The binder covers a surface where the target's hydrophobic strand residues meet helices and loops bearing polar and charged side chains. The target is a DUF6573 family protein from Paenibacillus alvei, possibly a single domain of it, and the binder is a 63-residue minibinder. All structures and binding outcomes here are computed, and none comes from an experiment.

Target sequence: MSNNKLEEIYGKVIHSYSRAESIADGSLIDVSEMAREAGFKLPVAMTRAVWGEYIVPSDEDMKLGQSVEGRLWDTLSVMFASARCCSRSEMSFSVVFVIDGNSPLKKLKAIIGPGDKFEPVLTVMMPEEE

Starting binder: MPSEAVEIYREVYDEEDVEDVAEWFRMFPPAFLPPGYRLRIILRPVGDGRWELIVEAEEEEAQ

Predicted complex (target, then binder):
């Protein structure tokens, strides 16, 4: 593929990190396998902030039955249900997490955009992230 | 005569997936294109329950 044609459309690429580089350095966590089980037909990743804050339980929460797999499934299944009602490329949704013996409701957002090969990809992030 | 289109994406999908992926492009063109361009989306069957999705960028003609 000629870089000149893409540059005419998208402008000069001076320097950027790819999605693959973000996954390799842990800035994004690829969750596409479970996302497909939840109904998504495109790649899905979540930011390190979401992963560390909500998906990975504390040791104490793990002792009380919380798991990465369970929290991830809860997040992805709620997101899928919410996506069926959304017509915008950025959507907000809320998930109940069991944290420290409580059941807080936490707001997240997801953005649709082009991946490294221009495929549609979904990124889950904190509401204040870009 | 149509304007020259630049292919920006091409992939083969199972029949159960291809329309969902195409719809993401159709619903959100500004997520994939700068102003002044439009998407052209082509779906072609390639047999055995497989479909080819082709996405092209076209410059909008000034009138």
């Amino acid at each position: 593929m000629s870089n000149n044609k893409l540059e005419e459309i998208y402008g000069k690429v001076i320097h950027s990190y790819s999605r693959a580089e973000s996954i390799a350095d842990g800035s994004l966590i690829d969750v596409s396998e479970m996302a497909r089980e939840a109904g998504f037909k495109l790649p899905v990743a979540m930011t390190r902030a979401v992963w560390g804050e909500y998906i990975v339980p504390s040791d104490e929460d793990m002792k009380l039955g919380q798991s990465v797999e369970g929290r991830l499934w809860d997040t992805l299944s709620v997101m899928f249900a919410s996506a069926r009602c959304c017509s915008r490329s950025e959507m907000s949704f809320s998930v109940v997490f069991v944290i420290d013996g409580n059941s807080p409701l936490k707001k997240l957002k997801a953005i649709i955009g082009p991946g490294d090969k221009f495929e549609p990809v979904l990124t889950v992030m904190m509401p204040e992230e870009e | 005569m149509p304007s020259e289109a630049v292919e920006i994406y091409r992939e083969v999908y199972d029949e159960e997936d291809v329309e969902d992926v195409a719809e993401w492009f159709r619903m959100f063109p500004p997520a994939f294109l700068p102003p002044g361009y439009r998407l052209r989306i082509i779906l072609r069957p390639v047999g055995d329950g497989r479909w080819e999705l082709i996405v092209e960028a076209e410059e909008e003609e000034a009138q």

Each trial mutates the template, the best binder so far, and is compared with it.

## Trial 1: V21K

V21K lowers predicted affinity. In the binder's helix, Val21 rests against target Pro120, whereas the lysine variant cannot be placed reliably. A charged side chain probably suits this nonpolar contact poorly. Valine stays.

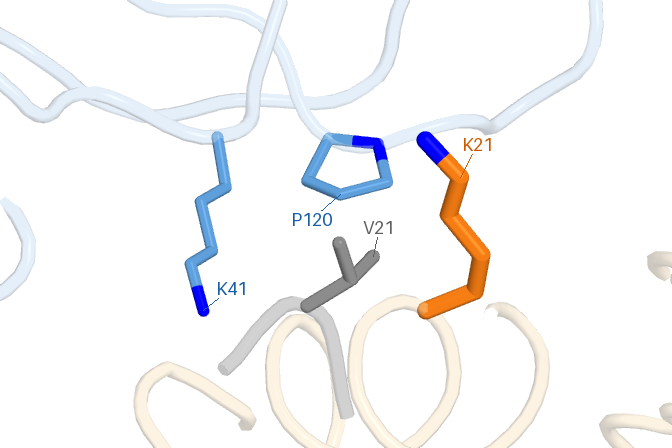
V21K near target Lys41 and Pro120, with the old side chain gray, the new one orange and target residues blue, as in all close-ups. The close-ups each come from a single predicted structure, whose polar contacts are dashed; a bond that most other predictions lack is treated as absent in the text.

## Trial 2: F25Y

F25Y greatly outperforms the template in silico. Phe25, in the binder's helix, lies against target Phe118 and Pro120. Tyrosine keeps the proline contact and hydrogen bonds to the Phe118 backbone. The added hydroxyl likely explains the gain, satisfying a polar group without sacrificing the ring. Tyr25 enters the template.

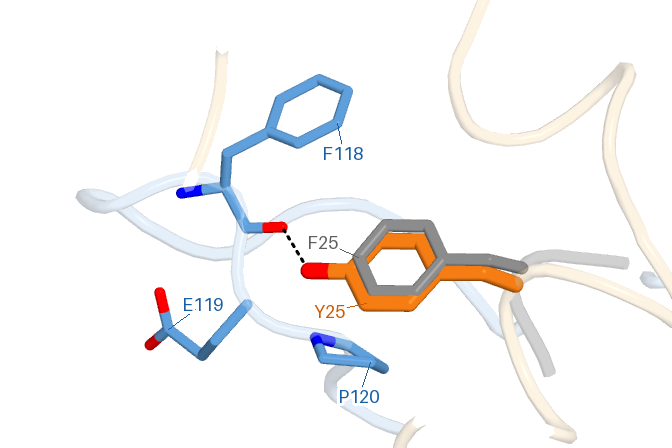
F25Y with target Phe118, Glu119 and Pro120.

## Trial 3: V6G, Y9R, L33K, A57G

With V6G, Y9R, L33K and A57G, the modelled interaction gets much weaker, and no dependable binding mode emerges. In the template's first strand, Val6 meets target Lys5, Leu6 and Ile9, while Tyr9 covers target Lys117, Phe118 and Glu119. Binder Leu33 and Ala57 only graze the target. Glycines may destabilize the binder's strands, and arginine may repel Lys117, but these effects cannot be separated. All four are dropped.

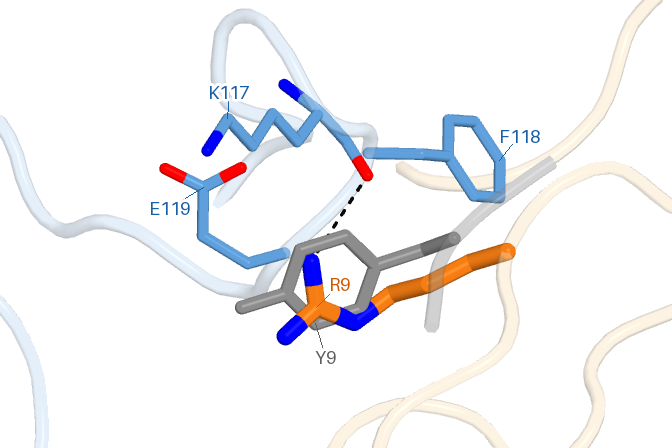
Y9R with target Lys117, Phe118 and Glu119.

## Trial 4: F32A

F32A sharply lowers predicted affinity and is rejected. From a binder loop, Phe32 reaches target Ile112, Gly113, Pro114, Phe118 and Pro120 and forms a backbone hydrogen bond with target Tyr10. With alanine, the binder's placement becomes uncertain, suggesting that the ring anchors it on this hydrophobic patch.

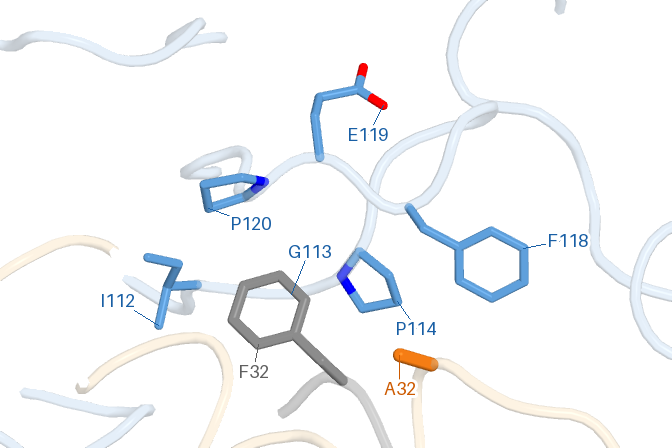
F32A with target Ile112, Gly113, Pro114 and Phe118 through Pro120.

## Trial 5: I8T, P34A, Y37N, A57L

The combination of I8T, P34A, Y37N and A57L underperforms badly in silico. Binder Pro34 and Tyr37 both touch target Ile9, and Pro34 also meets target Tyr10, but neither replacement holds a lasting contact. The binder shifts, with its Thr8 hydrogen bonding to the target's Lys117 backbone and its Leu57 reaching target Phe118. These gains apparently fail to offset the losses, though no single mutation can be blamed. The template is unchanged.

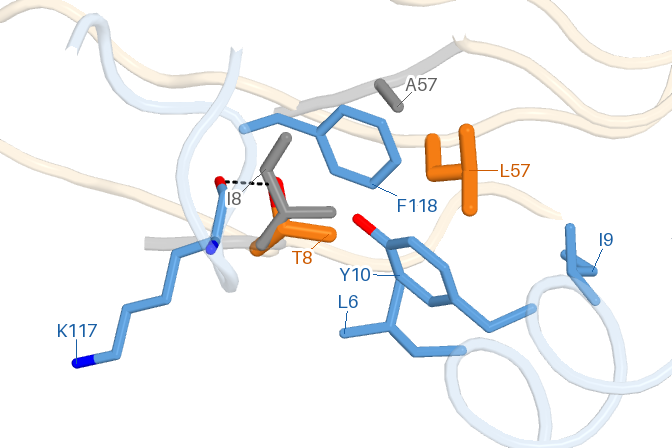
I8T and A57L with target Leu6, Ile9, Tyr10, Lys117 and Phe118.

## Trial 6: F28N

Predicted affinity is far lower with F28N. Binder loop residue Phe28 lies along target Ser87, Arg88, Ser89 and Ile112, while the asparagine variant finds no convincing position. Although this target loop is polar, a small amide seems unable to replace the ring's broad surface. The mutation is discarded.

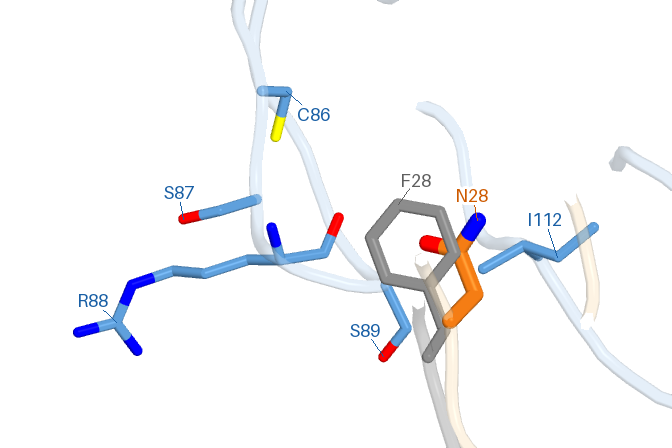
F28N, laid onto the earlier design's pose, with target Cys86 through Ser89 and Ile112.

## Trial 7: A31L

A31L makes the modelled interaction much weaker and is not kept. Both side chains at this binder loop position touch target Ile112. Elsewhere, binder Asp17 gains a salt bridge to target Lys41, while binder Val6, Tyr9 and Asp20 lose contact with target Leu6, Phe118 and Lys41, respectively. The extra bulk may disturb how the binder sits.

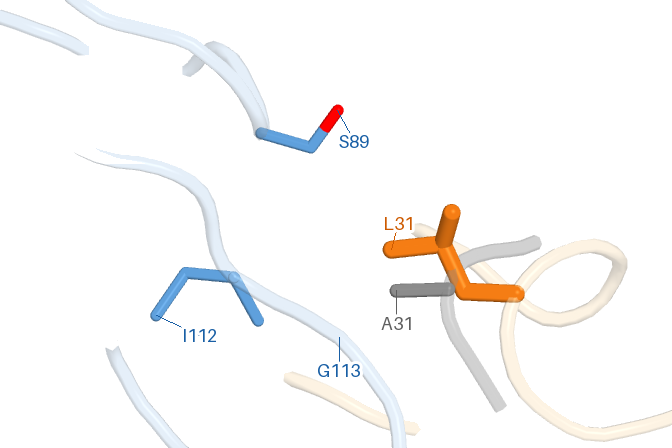
A31L with target Ser89, Ile112 and Gly113.

## Trial 8: L33V

L33V raises predicted affinity. Leucine and valine alike only brush target Tyr10, so the contacts do not explain the gain. The branched valine might steady the binder loop that carries Phe32 and Pro34. Val33 joins Tyr25 in the template.

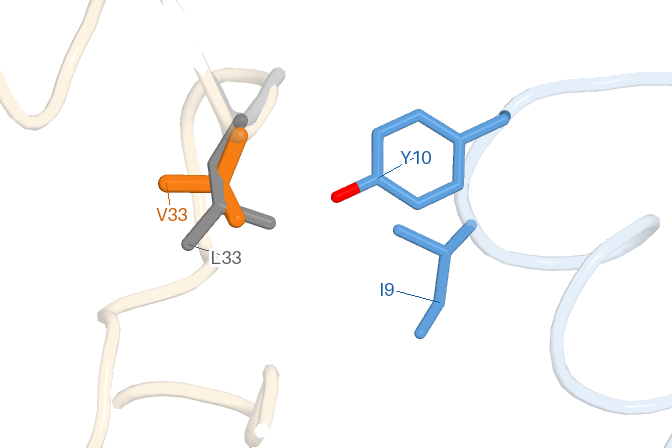
L33V with target Ile9 and Tyr10.

## Trial 9: V21E, Y25W, F32L, Y37R

Together, V21E, Y25W, F32L and Y37R fall far below the template in silico, with no reliable placement. Charges replace the binder residues that meet target Pro120 and Ile9. Tryptophan lacks the hydroxyl that binder Tyr25 offers the target's Phe118 backbone, and leucine removes the ring beside target Pro114. Any of these could contribute, and none is retained.

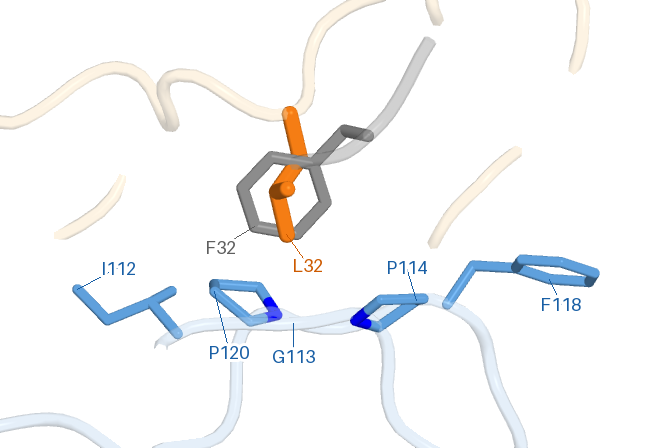
F32L with target Ile112, Gly113, Pro114, Phe118 and Pro120.

## Trial 10: M27I

M27I gives a much lower predicted affinity. Either residue at this helical binder position only skims target Ser87, so the local contact explains little. Binder Glu16 loses its salt bridge to target Arg36, and binder Trp24 and Ala31 part from target Phe40 and Ile112, respectively. Isoleucine's branching may distort the helix. Methionine stays.

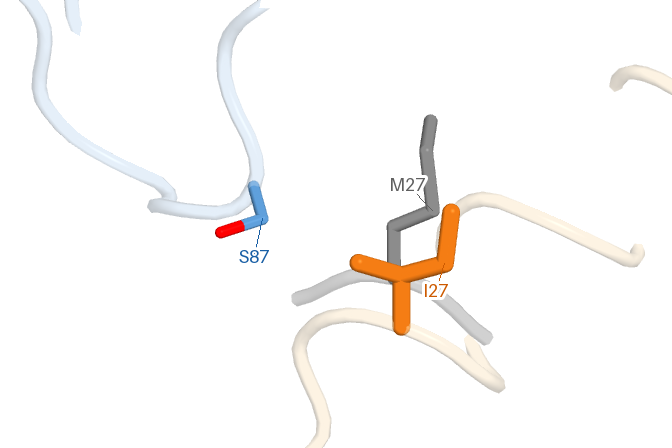
M27I with target Ser87.

## Trial 11: V21I

V21I leaves predicted affinity about the same. The longer side chain keeps target Pro120 and also reaches target Lys41 and Leu42. Binder Trp24 exchanges target Phe40 for Leu122, and binder Ala31 loses target Ile112, so gains and losses may cancel. Isoleucine is tolerated where lysine is not, but the template keeps valine.

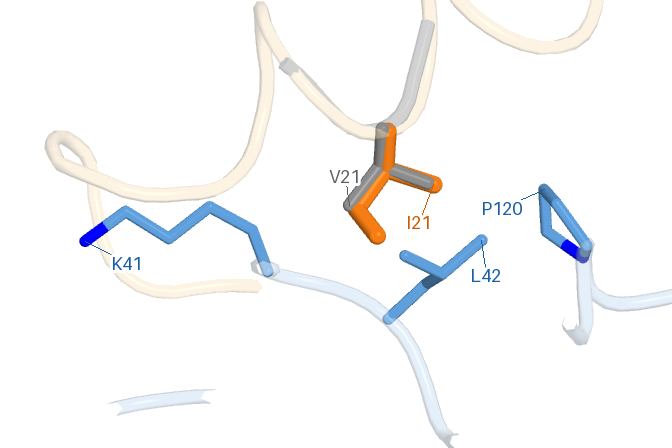
V21I with target Lys41, Leu42 and Pro120.

## Trial 12: I8F, D20Q, W24I, F28S

The modelled interaction weakens greatly with I8F, D20Q, W24I and F28S. Binder Phe8 keeps target Phe118 but loses target Tyr10, and binder Gln20 still meets target Lys41. At binder position 24, isoleucine retains target Leu42, Ile112 and Pro120 but misses Phe40. Binder Ser28 hydrogen bonds to target Ser89 but gives up Ser87, Arg88 and Ile112. Salt bridges to target Arg36 and Lys117 also break. Losing two aromatic rings is a plausible but unisolated cause, and the set is dropped.

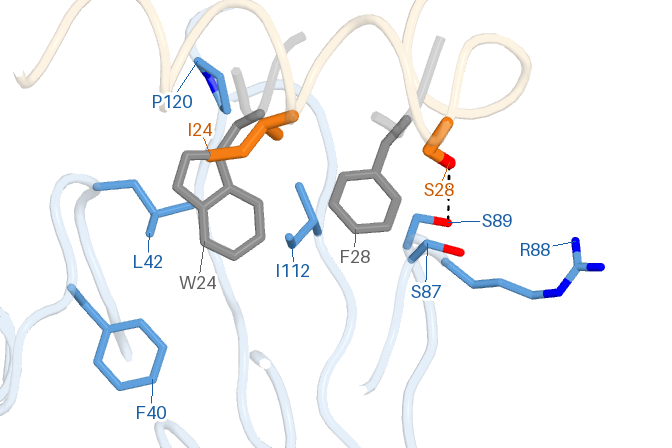
W24I and F28S with target Phe40, Leu42, Ser87 through Ser89, Ile112 and Pro120.

## Trial 13: D17E

D17E underperforms in silico and is set aside. Both acids in the binder's helix pair with target Arg36, but with glutamate, neighboring Glu16 loses its own salt bridge to that arginine. Binder Trp24 also loses target Phe40, and binder Phe32 loses target Ile112. Side-chain length appears to matter alongside charge.

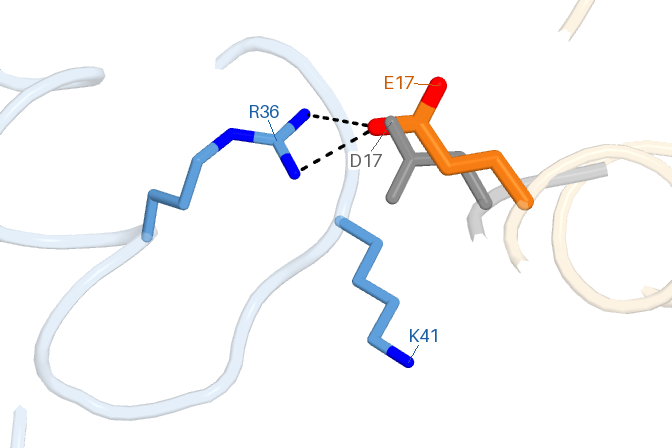
D17E with target Arg36 and Lys41.

## Trial 14: E56Y

Predicted affinity is essentially unchanged by E56Y. Neither residue at this position in the binder's third strand engages the target persistently, and the salt bridge from binder Glu11 to target Lys117 disappears without evident cost. Glutamate remains.

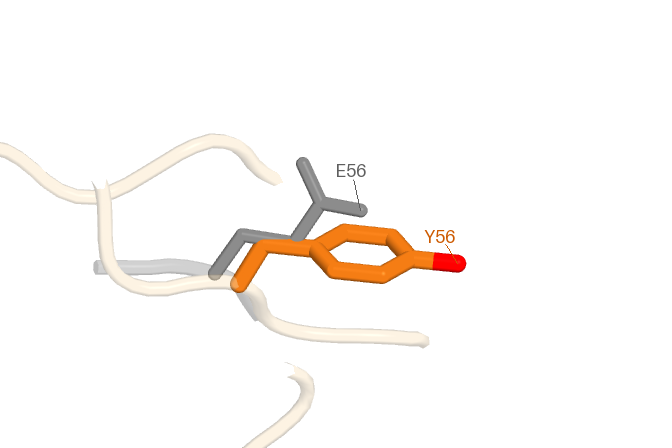
E56Y, with no target residue close enough to be drawn.

## Trial 15: E4D

E4D performs on a par with the template in silico. Near the binder's N-terminus, either acid makes only a glancing contact with target Lys5, which may be why length matters little. The template stands.

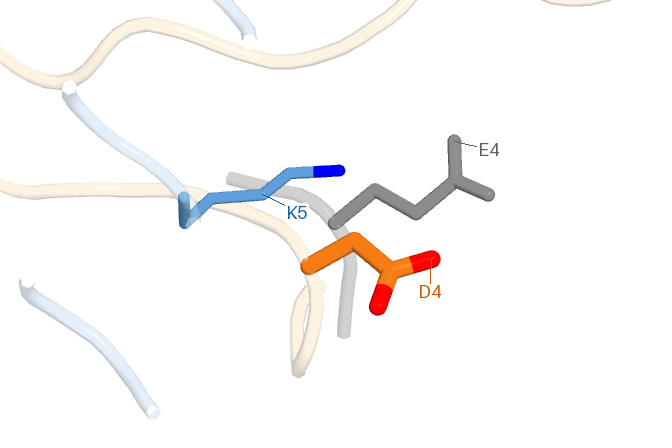
E4D with target Lys5.

## Trial 16: Y9F, E16R, D20E, A31L

Y9F, E16R, D20E and A31L together weaken the modelled interaction. Binder Phe9 keeps target Lys117 and Glu119 but loses Phe118, and the charge reversal at binder position 16 removes a salt bridge to target Arg36. Binder Glu20 and Leu31 still meet target Lys41 and Ile112, respectively. A31L is unfavorable alone in an earlier template, but its share here is unknown. None is adopted.

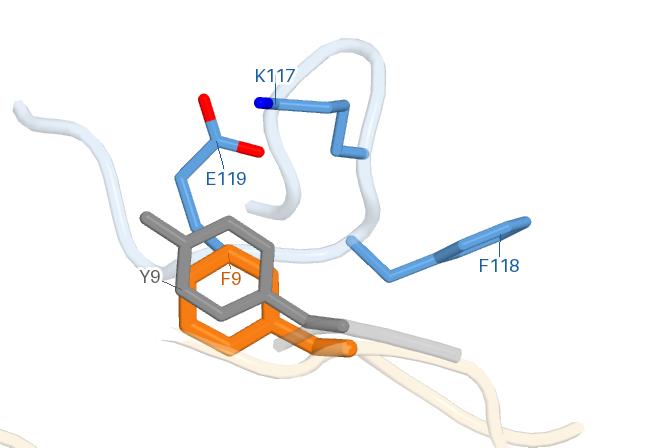
Y9F with target Lys117, Phe118 and Glu119.

## Trial 17: S3P, E4D, V21I, F28H

With S3P, E4D, V21I and F28H, predicted affinity is higher. Binder position 3 stays clear of the target, Asp4 now forms a salt bridge with target Lys5, and Ile21 again adds target Lys41 and Leu42. Binder His28 loses target Ser89 but keeps Ser87, Arg88 and Ile112, and it hydrogen bonds to the backbone of Ser87 and Arg88. Unlike asparagine or serine, histidine combines polarity with an aromatic ring. E4D and V21I are each neutral alone, which hints at F28H, S3P or a joint effect without deciding among them. All four are kept.

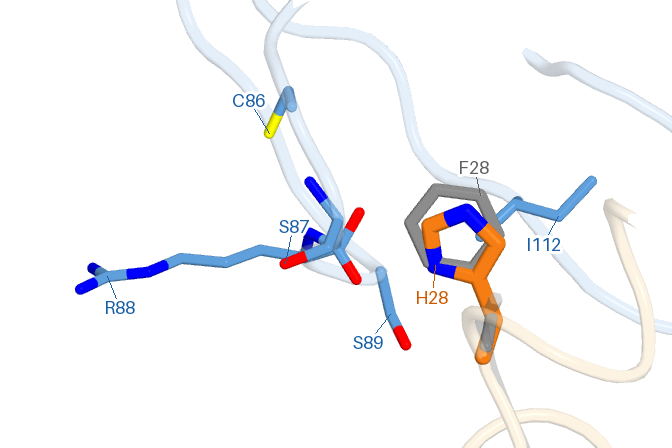
F28H with target Cys86 through Ser89 and Ile112.

## What the predictions favor

The best design is that of trial 17, which carries S3P, E4D, V21I, F25Y, F28H and L33V. It far outperforms the starting binder in silico, with a confidently modelled interface.

Final binder: MPPDAVEIYREVYDEEDVEDIAEWYRMHPPAFVPPGYRLRIILRPVGDGRWELIVEAEEEEAQ

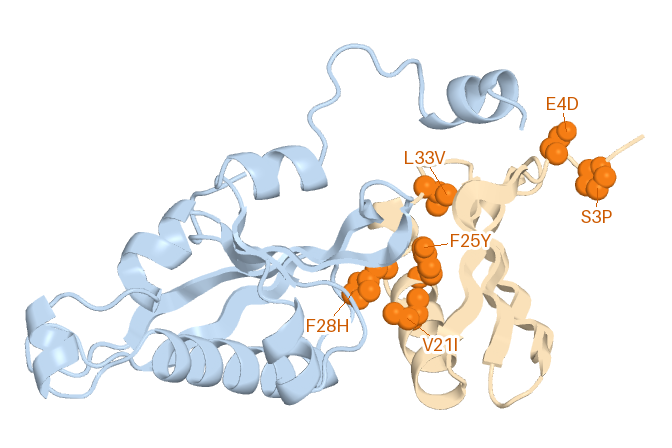
The final complex, with the target pale blue, the binder pale orange and side chains that differ from the start as orange spheres.

The predictions favor hydrophobic cover over target Leu42, Ile112, Pro114, Phe118 and Pro120, supplied by binder Phe32, Trp24 and valine or isoleucine at position 21. They also favor rings that can hydrogen bond to the target backbone: tyrosine at binder position 25 beside target Phe118 and, less certainly, histidine at 28 beside target Ser87 and Arg88.

At the edges, binder Val6, Pro34 and Tyr37 cover target Ile9, and binder Ile8 and Tyr9 flank target Phe118, though these are only mutated in groups. Aspartate is preferred to glutamate at binder position 17, opposite target Arg36, and valine to leucine at 33. Binder Glu59 lies near the like-charged target Glu8, a possible repulsion that remains untested.

The predictions argue against charge at binder position 21, small side chains at 28 or 32, isoleucine at 27 and leucine at 31.